The target was a DUF192 domain-containing protein from Pseudomonadota.

Target sequence: MRVALLLSLLLVGSAQAQEPLRLRLQGHELHAEYAQTVAQRERGLMGRSELASDSGMLFRFDEVRRHCLWMKDTPLPLSAAFFDEDGVLVDVIDLEPFNTEIRCSKRPARYALEMDQGWFAEREIGRGARLEGIPEE

Starting minibinder sequence: SEANLTPEEREFRRNMYRQIRAAMREIADEYGLPDVDAMSDDELLEYLKEFAEENGIDPGLAESDPASFYKQIFLSPFALANGETDYSDYFI

Structure prediction before any mutation:
Amino acid sequence: MRVALLLSLLLVGSAQAQEPLRLRLQGHELHAEYAQTVAQRERGLMGRSELASDSGMLFRFDEVRRHCLWMKDTPLPLSAAFFDEDGVLVDVIDLEPFNTEIRCSKRPARYALEMDQGWFAEREIGRGARLEGIPEE
Amino acid sequence: SEANLTPEEREFRRNMYRQIRAAMREIADEYGLPDVDAMSDDELLEYLKEFAEENGIDPGLAESDPASFYKQIFLSPFALANGETDYSDYFI
């Protein structure tokens, strides 16, 4: 009569492991967590106190349009690069920790890549750079 | 009210109202929106709750999940602006 209680513990779902994407931008290699769902995009880098070298997060939006970000609950200084549906960089903005000022891309985008602030500028990466290694649909 | 909020919660709400007023001001004449600068913050909140109800946004979020409420409200003027829906449906 007590066997059923032991089987219920075996039904606890395990977290699905997700490996970072290996991406390349203007010859520079980077690794990015991939945020595809609404929940993953909303969480973003909230609560992160640091990023590993050449590491960030790639956001995939459901629609190609201008997209908006804020830094609510985000302690890291970041830069966000926006990319069109072809993976071509169209806009870069700098984002300050904890700032709830809503910042929107100036051009339509399919993706955003968040890296440590200055990562793109230090590598002279700007509009027209192609992001390689994005998973196929 | 300010009496029930921490200083941080008051600052967050004040910043959200400032940004929402700016967004509504941009399209107010074209879409017949009220003069948001003639409203107190309490009057604005009541207007936003009524607006939310009419537009499929849960007005109870203003108390239970303010961040989600203000995000959805911020996007609504631009979604309703017809043909000028250049805004994302999420934030980070």

All structures and changes in binding described here were predicted by a computational model, and none was measured.

The first round tested K71M in helix 4 of the binder, where Lys71 lay against the target's Trp70. Predicted affinity increased, and the mutation was kept. Met71 touched both Trp70 and Ile102 of the target, while the binder's Phe91 gained contacts with Arg41, Phe59 and Phe61. An uncharged, flexible side chain probably suited the nonpolar surface of Trp70 and Ile102 better than lysine did.

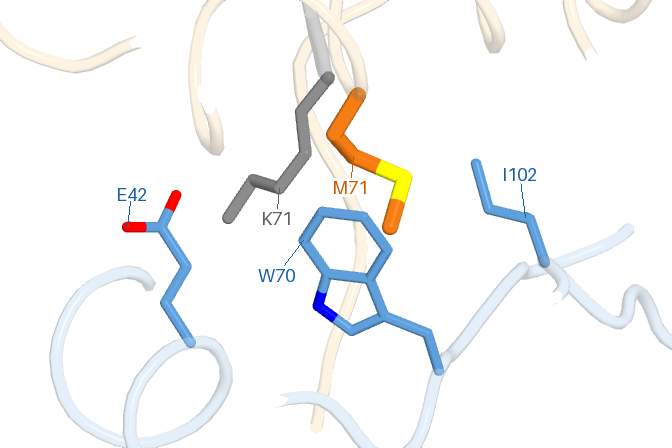
K71M is shown with the old side chain in gray, the new one in orange, and target residues Glu42, Trp70 and Ile102 in blue. Dashes in these pictures mark polar contacts in a single prediction; only those that persist from model to model count as bonds in the text.

Round 2 introduced N55Y in helix 2, where Asn55 had no persistent contact with the target. The predicted effect was positive, so Tyr55 was carried forward. The tyrosine did not engage the target either, and the binder's Asp89 lost a salt bridge to the target's Arg65. These contacts did not explain the gain.

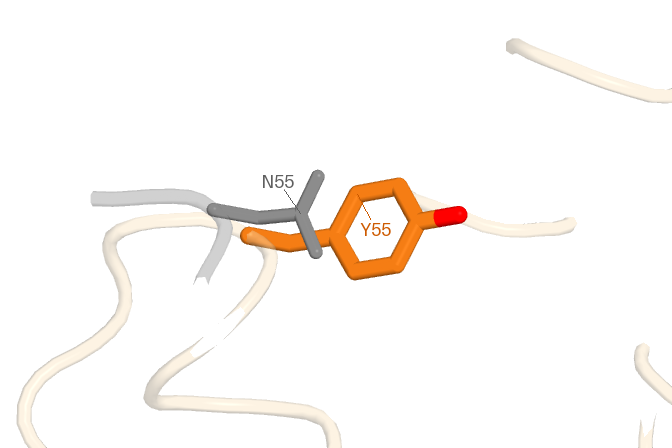
N55Y is shown with no target residue near enough to draw.

In round 3, A23L enlarged a helix 1 residue that made no regular contact with the target. Predicted affinity decreased sharply relative to the best design so far, and Ala23 stayed. Leu23 also remained off the interface, but contacts changed elsewhere. The binder's Glu84, Ser88 and Asp89 gained interactions, while its Asn82, Asp86 and Tyr90 lost theirs with the target's Arg66, Arg65 and Glu42, respectively. The larger side chain may have acted indirectly by disturbing the binder's own packing.

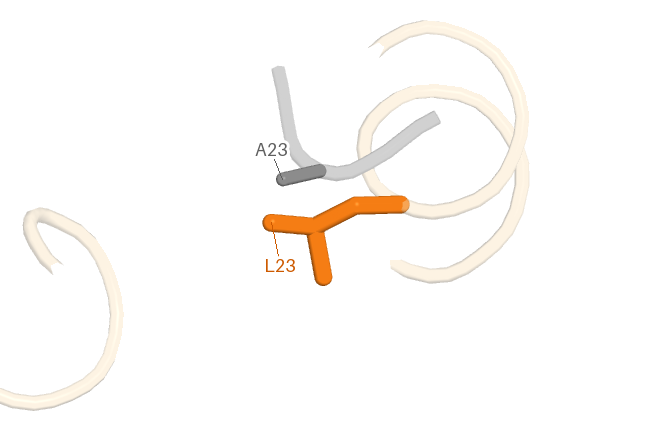
The site of A23L is shown, with no target residue in drawing range.

Round 4 made E84Y in the binder's C-terminal loop, where Glu84 rested against the target's Arg65. The predicted effect was strongly negative, and the mutation was dropped. Tyr84 kept the Arg65 contact and added a hydrogen bond to the backbone of the target's Arg66. However, the binder lost the hydrogen bond from Asn82 to Arg66 and the backbone bond from Ile92 to the target's Arg41. Those losses may have outweighed the local gain.

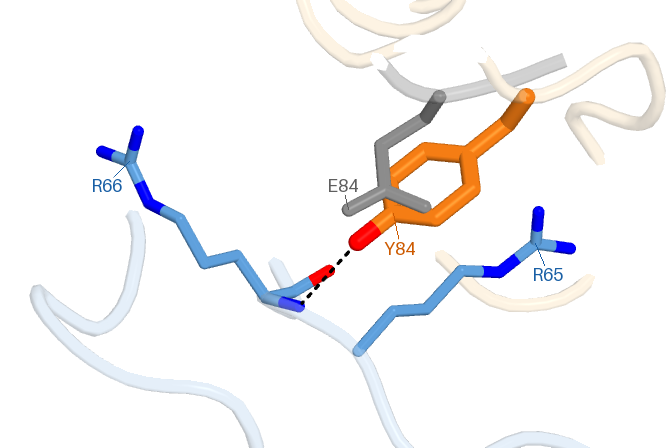
E84Y is shown beside target residues Arg65 and Arg66.

Round 5 changed the binder's last residue with I92R. Ile92 had touched the target's Glu42, Met46 and Trp70 and shared a backbone hydrogen bond with Arg41. Predicted affinity decreased, so isoleucine was retained. Arg92 contacted the target's Phe59, formed a salt bridge with Glu114 and hydrogen-bonded to the backbones of Cys68 and Trp70, while the binder's Asn82, Asp86 and Tyr90 lost interactions. The new polar bonds apparently could not repay the loss of isoleucine's packing and of the other contacts.

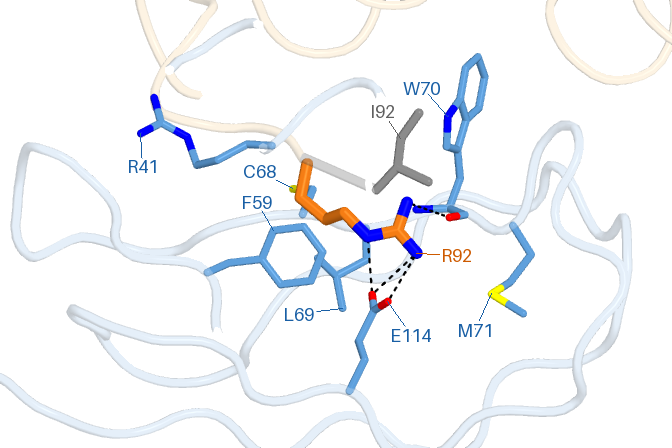
I92R is shown with the old binder laid onto the new pose, among target residues including Arg41, Phe59, Cys68, Trp70 and Glu114.

In round 6, N82Q added one methylene group to a helix 4 side chain that lay against the target's Arg66 and hydrogen-bonded to it. A large decrease in predicted affinity followed, and the best design so far was unchanged. Gln82 had no lasting target contact, and the binder shifted its pose. Its Phe78 left the target's Cys68 and Cys104, and its Phe91 left Arg41. In this sequence, the longer amide seemed unable to preserve the original arrangement around Arg66.

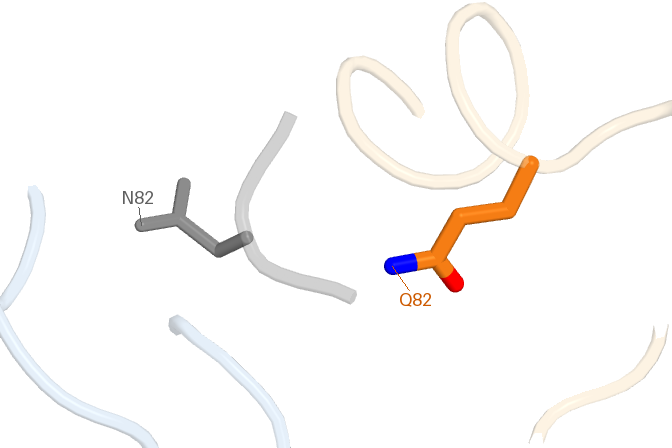
N82Q is shown with the old binder superimposed on the new pose and no target residue close enough to include.

Round 7 tested D86Y at a loop residue whose backbone hydrogen-bonded to the target's Arg65. The predicted effect was negative, and the mutation was set aside. Tyr86 made no consistent target contact, and the bond between the binder's Asn82 and the target's Arg66 disappeared, although the binder's Glu84 and Ile92 gained bonds to Arg65 and Leu45, respectively. A backbone contact can depend on the side chain, and the bulky ring may have changed the shape of the loop.

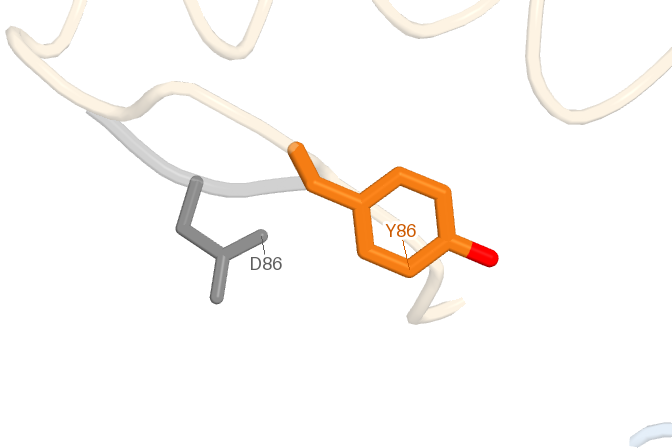
D86Y is shown with the old binder overlaid on the new pose and no target residue within drawing distance.

Round 8 placed Q19Y in helix 1. Gln19 had hydrogen-bonded to the backbones of the target's Thr100 and Ile102 while lying against Glu101. Predicted affinity decreased greatly, and Gln19 was kept. The mutant could not be placed reliably on the target, so its contacts were unknown. A glutamine amide can donate and accept hydrogen bonds at a spacing that suits an exposed backbone, and tyrosine probably could not reproduce that geometry.

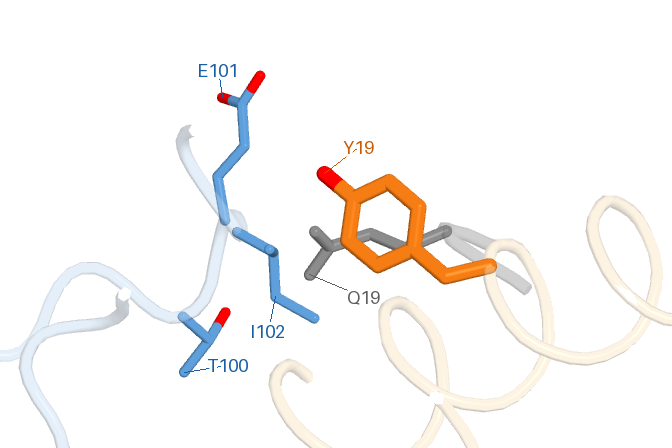
Q19Y is shown with target residues Thr100, Glu101 and Ile102.

Round 9 combined P77A+N82Q+D86N. Pro77 in helix 4 had no stable target contact, Asn82 touched and hydrogen-bonded to the target's Arg66, and the backbone of Asp86 bonded to the target's Arg65. Predicted affinity increased, and all three mutations entered the best design so far. Ala77 remained off the interface, while Gln82 and Asn86 preserved the hydrogen bonds of their predecessors. The binder's Glu84 gained a salt bridge to Arg65, and its Ile92 gained a backbone bond to the target's Leu45.

N82Q had been strongly unfavorable alone, so its effect appeared to depend on its surroundings. Removing a proline from the helix might have accommodated the longer side chain, but the gain could not be assigned to any one mutation.

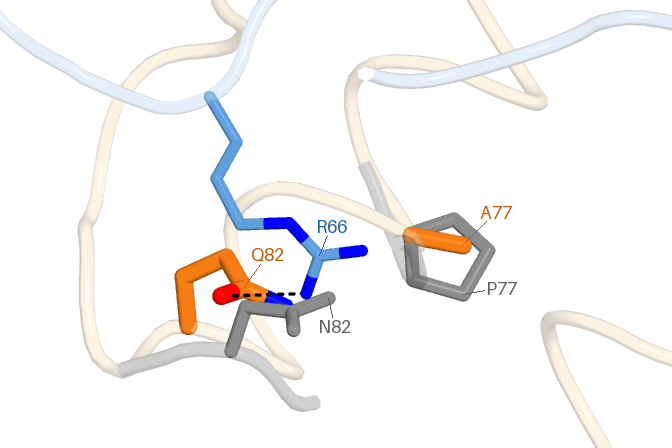
N82Q and P77A are shown with target residue Arg66.

In round 10, F12Y added a hydroxyl group to a helix 1 ring that sat against the target's Trp70, Lys72 and Thr100. The predicted effect was large and negative, and Phe12 remained. Tyr12 still touched Trp70 and Thr100 but no longer Lys72. The site may have required a close fit that the extra polar group disturbed.

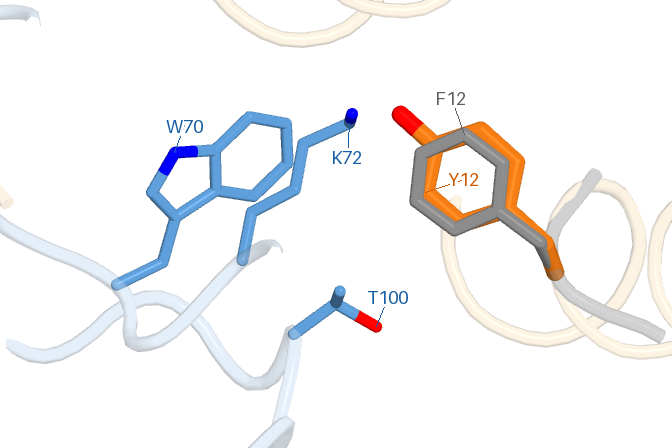
F12Y is shown among target residues Trp70, Lys72 and Thr100.

Round 11 tried Q82D, replacing the glutamine that hydrogen-bonded to the target's Arg66. Predicted affinity was essentially unchanged, and Gln82 stayed. Asp82 formed a salt bridge with the same arginine. The charge pair may have offered no net advantage because charged groups are costly to strip of water.

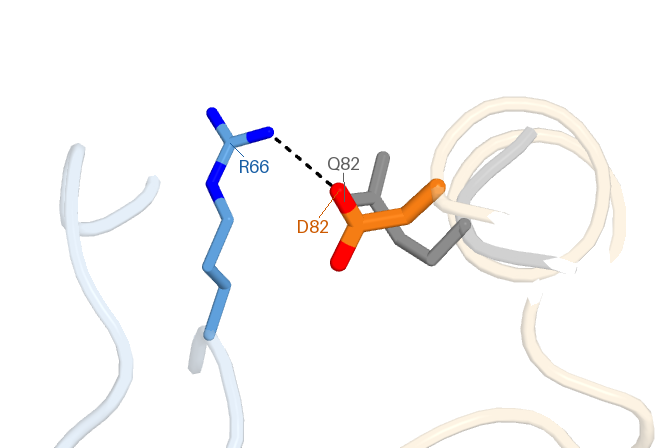
Q82D is shown next to target residue Arg66.

Round 12 tested E84W, at a point when Glu84 both lay against the target's Arg65 and formed a salt bridge with it. The predicted effect was about neutral, and the mutation was not adopted. Trp84 kept the contact without the salt bridge. The binder's Tyr87 gained a hydrogen bond to the target's His67, and its Asp89 was no longer close to the like-charged Asp62 of the target. These changes may have balanced out. E84Y had been tested in a different background, but the contrast suggested that aromatic bulk alone did not account for its penalty.

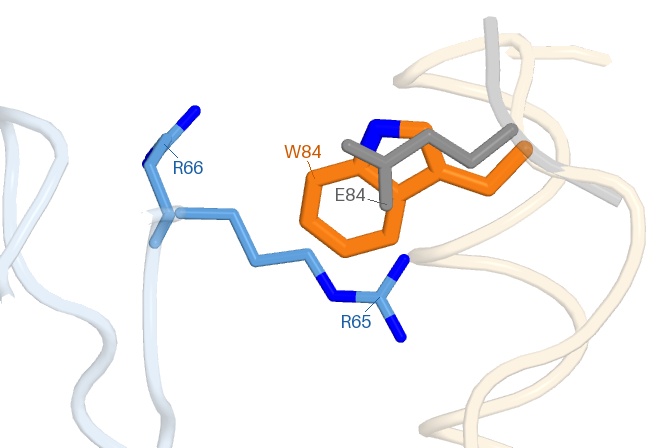
E84W is shown with target residues Arg65 and Arg66.

In round 13, Y87E replaced a loop tyrosine that only grazed the target's Arg65. There was little change in predicted affinity, and Tyr87 was retained. Glu87 lay near the target's Glu63, another negative charge. Tolerance of both the lost ring and this possible repulsion suggested that the side chain contributed little.

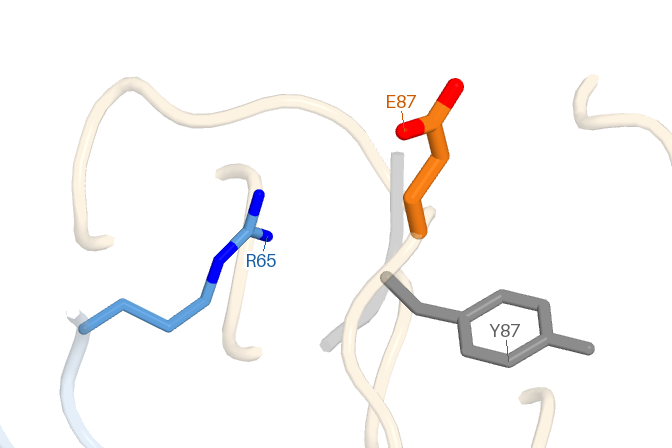
Y87E is shown near target residue Arg65.

Round 14 made F12T, putting a small polar residue in place of the ring that contacted the target's Trp70, Lys72 and Thr100. Predicted affinity decreased steeply, and the mutation was discarded. Thr12 reached only Trp70 and Thr100. Elsewhere, the binder's Gln19 gained contact with the target's Ile102, and its Glu84 lost packing against Arg65. Both a larger and a smaller replacement had now added polarity and lost Lys72, which pointed to a preference for phenylalanine's shape and nonpolar character.

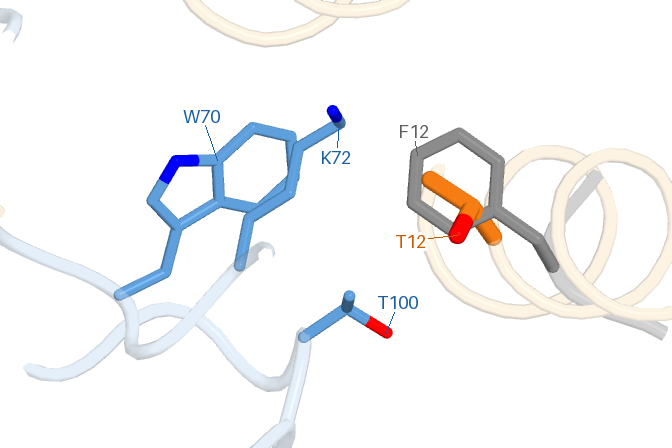
F12T is shown with target residues Trp70, Lys72 and Thr100.

Round 15 introduced F74D in helix 4, where Phe74 leaned on the target's Ile102. The predicted effect was strongly negative, so Phe74 stayed. No dependable arrangement of the complex emerged from which to read new contacts. Aspartate probably removed hydrophobic packing while bringing a charge to a nonpolar surface.

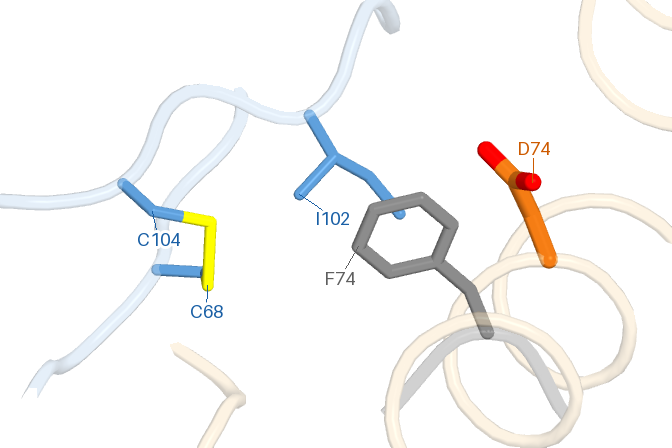
F74D is shown with target residues Cys68, Ile102 and Cys104.

Round 16 tested A67S at a helix 4 alanine that touched the target's Trp70 and Lys72. Predicted affinity held roughly steady, and Ala67 was kept. Ser67 made the same contacts, presumably because it was small enough to occupy the same space.

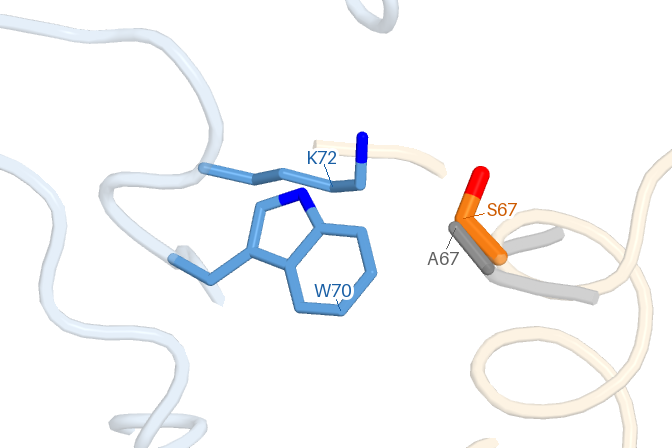
A67S is shown beside target residues Trp70 and Lys72.

The best design overall came from round 9 and carried N55Y+K71M+P77A+N82Q+D86N. Its predicted affinity was far higher than that of the starting design, and its interface was modelled with confidence.

Final sequence: SEANLTPEEREFRRNMYRQIRAAMREIADEYGLPDVDAMSDDELLEYLKEFAEEYGIDPGLAESDPASFYMQIFLSAFALAQGETNYSDYFI

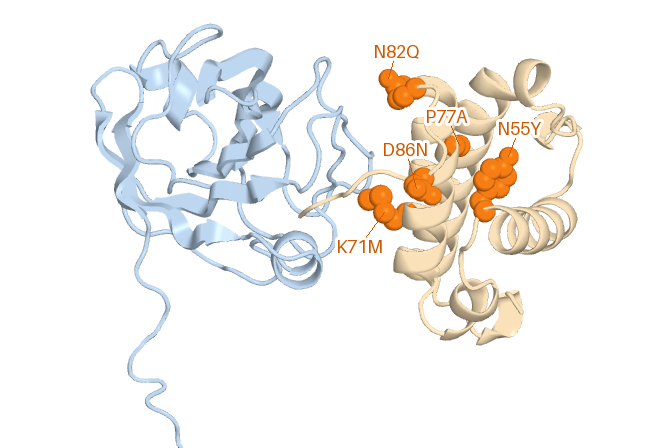
The whole final complex is shown with the target in pale blue, the binder in pale orange and the side chains that differ from the start as orange spheres.

The predictions favored a binder that covered the target's Trp70 and Ile102 with nonpolar side chains: phenylalanine at positions 12 and 74, and methionine over lysine at 71. Either small residue tried at 67, alanine or serine, served. Beside this patch, they favored glutamine at 19 to bond with the target backbone at Thr100 and Ile102. The binder's Asn15 and Arg18 added polar bonds to the target's Thr100 and Glu101, although neither was varied.

At the target's Arg66, the predictions accepted a hydrogen-bonding or acidic partner at binder position 82, with glutamine favored only in the company of Ala77 and Asn86. The target's Arg65 was held by the binder's Glu84 and the backbone of Asn86. At the C-terminus, isoleucine was favored over arginine at 92, where it combined packing with backbone bonds to the target's Arg41 and Leu45. The binder's Phe91 sat among target residues including Phe59, Phe61, Leu69 and Phe82, and its Leu75 and Phe78 covered the target's Cys68, but these hydrophobic positions were not tested.

The changes to avoid, according to the predictions, were polar or charged replacements for the binder's Phe12, Phe74 and Ile92, tyrosine at 19 or 86, leucine at 23 and, at least in the background tested, tyrosine at 84. A new hydrogen bond or salt bridge did not by itself ensure higher predicted affinity, particularly when existing contacts were lost along the way.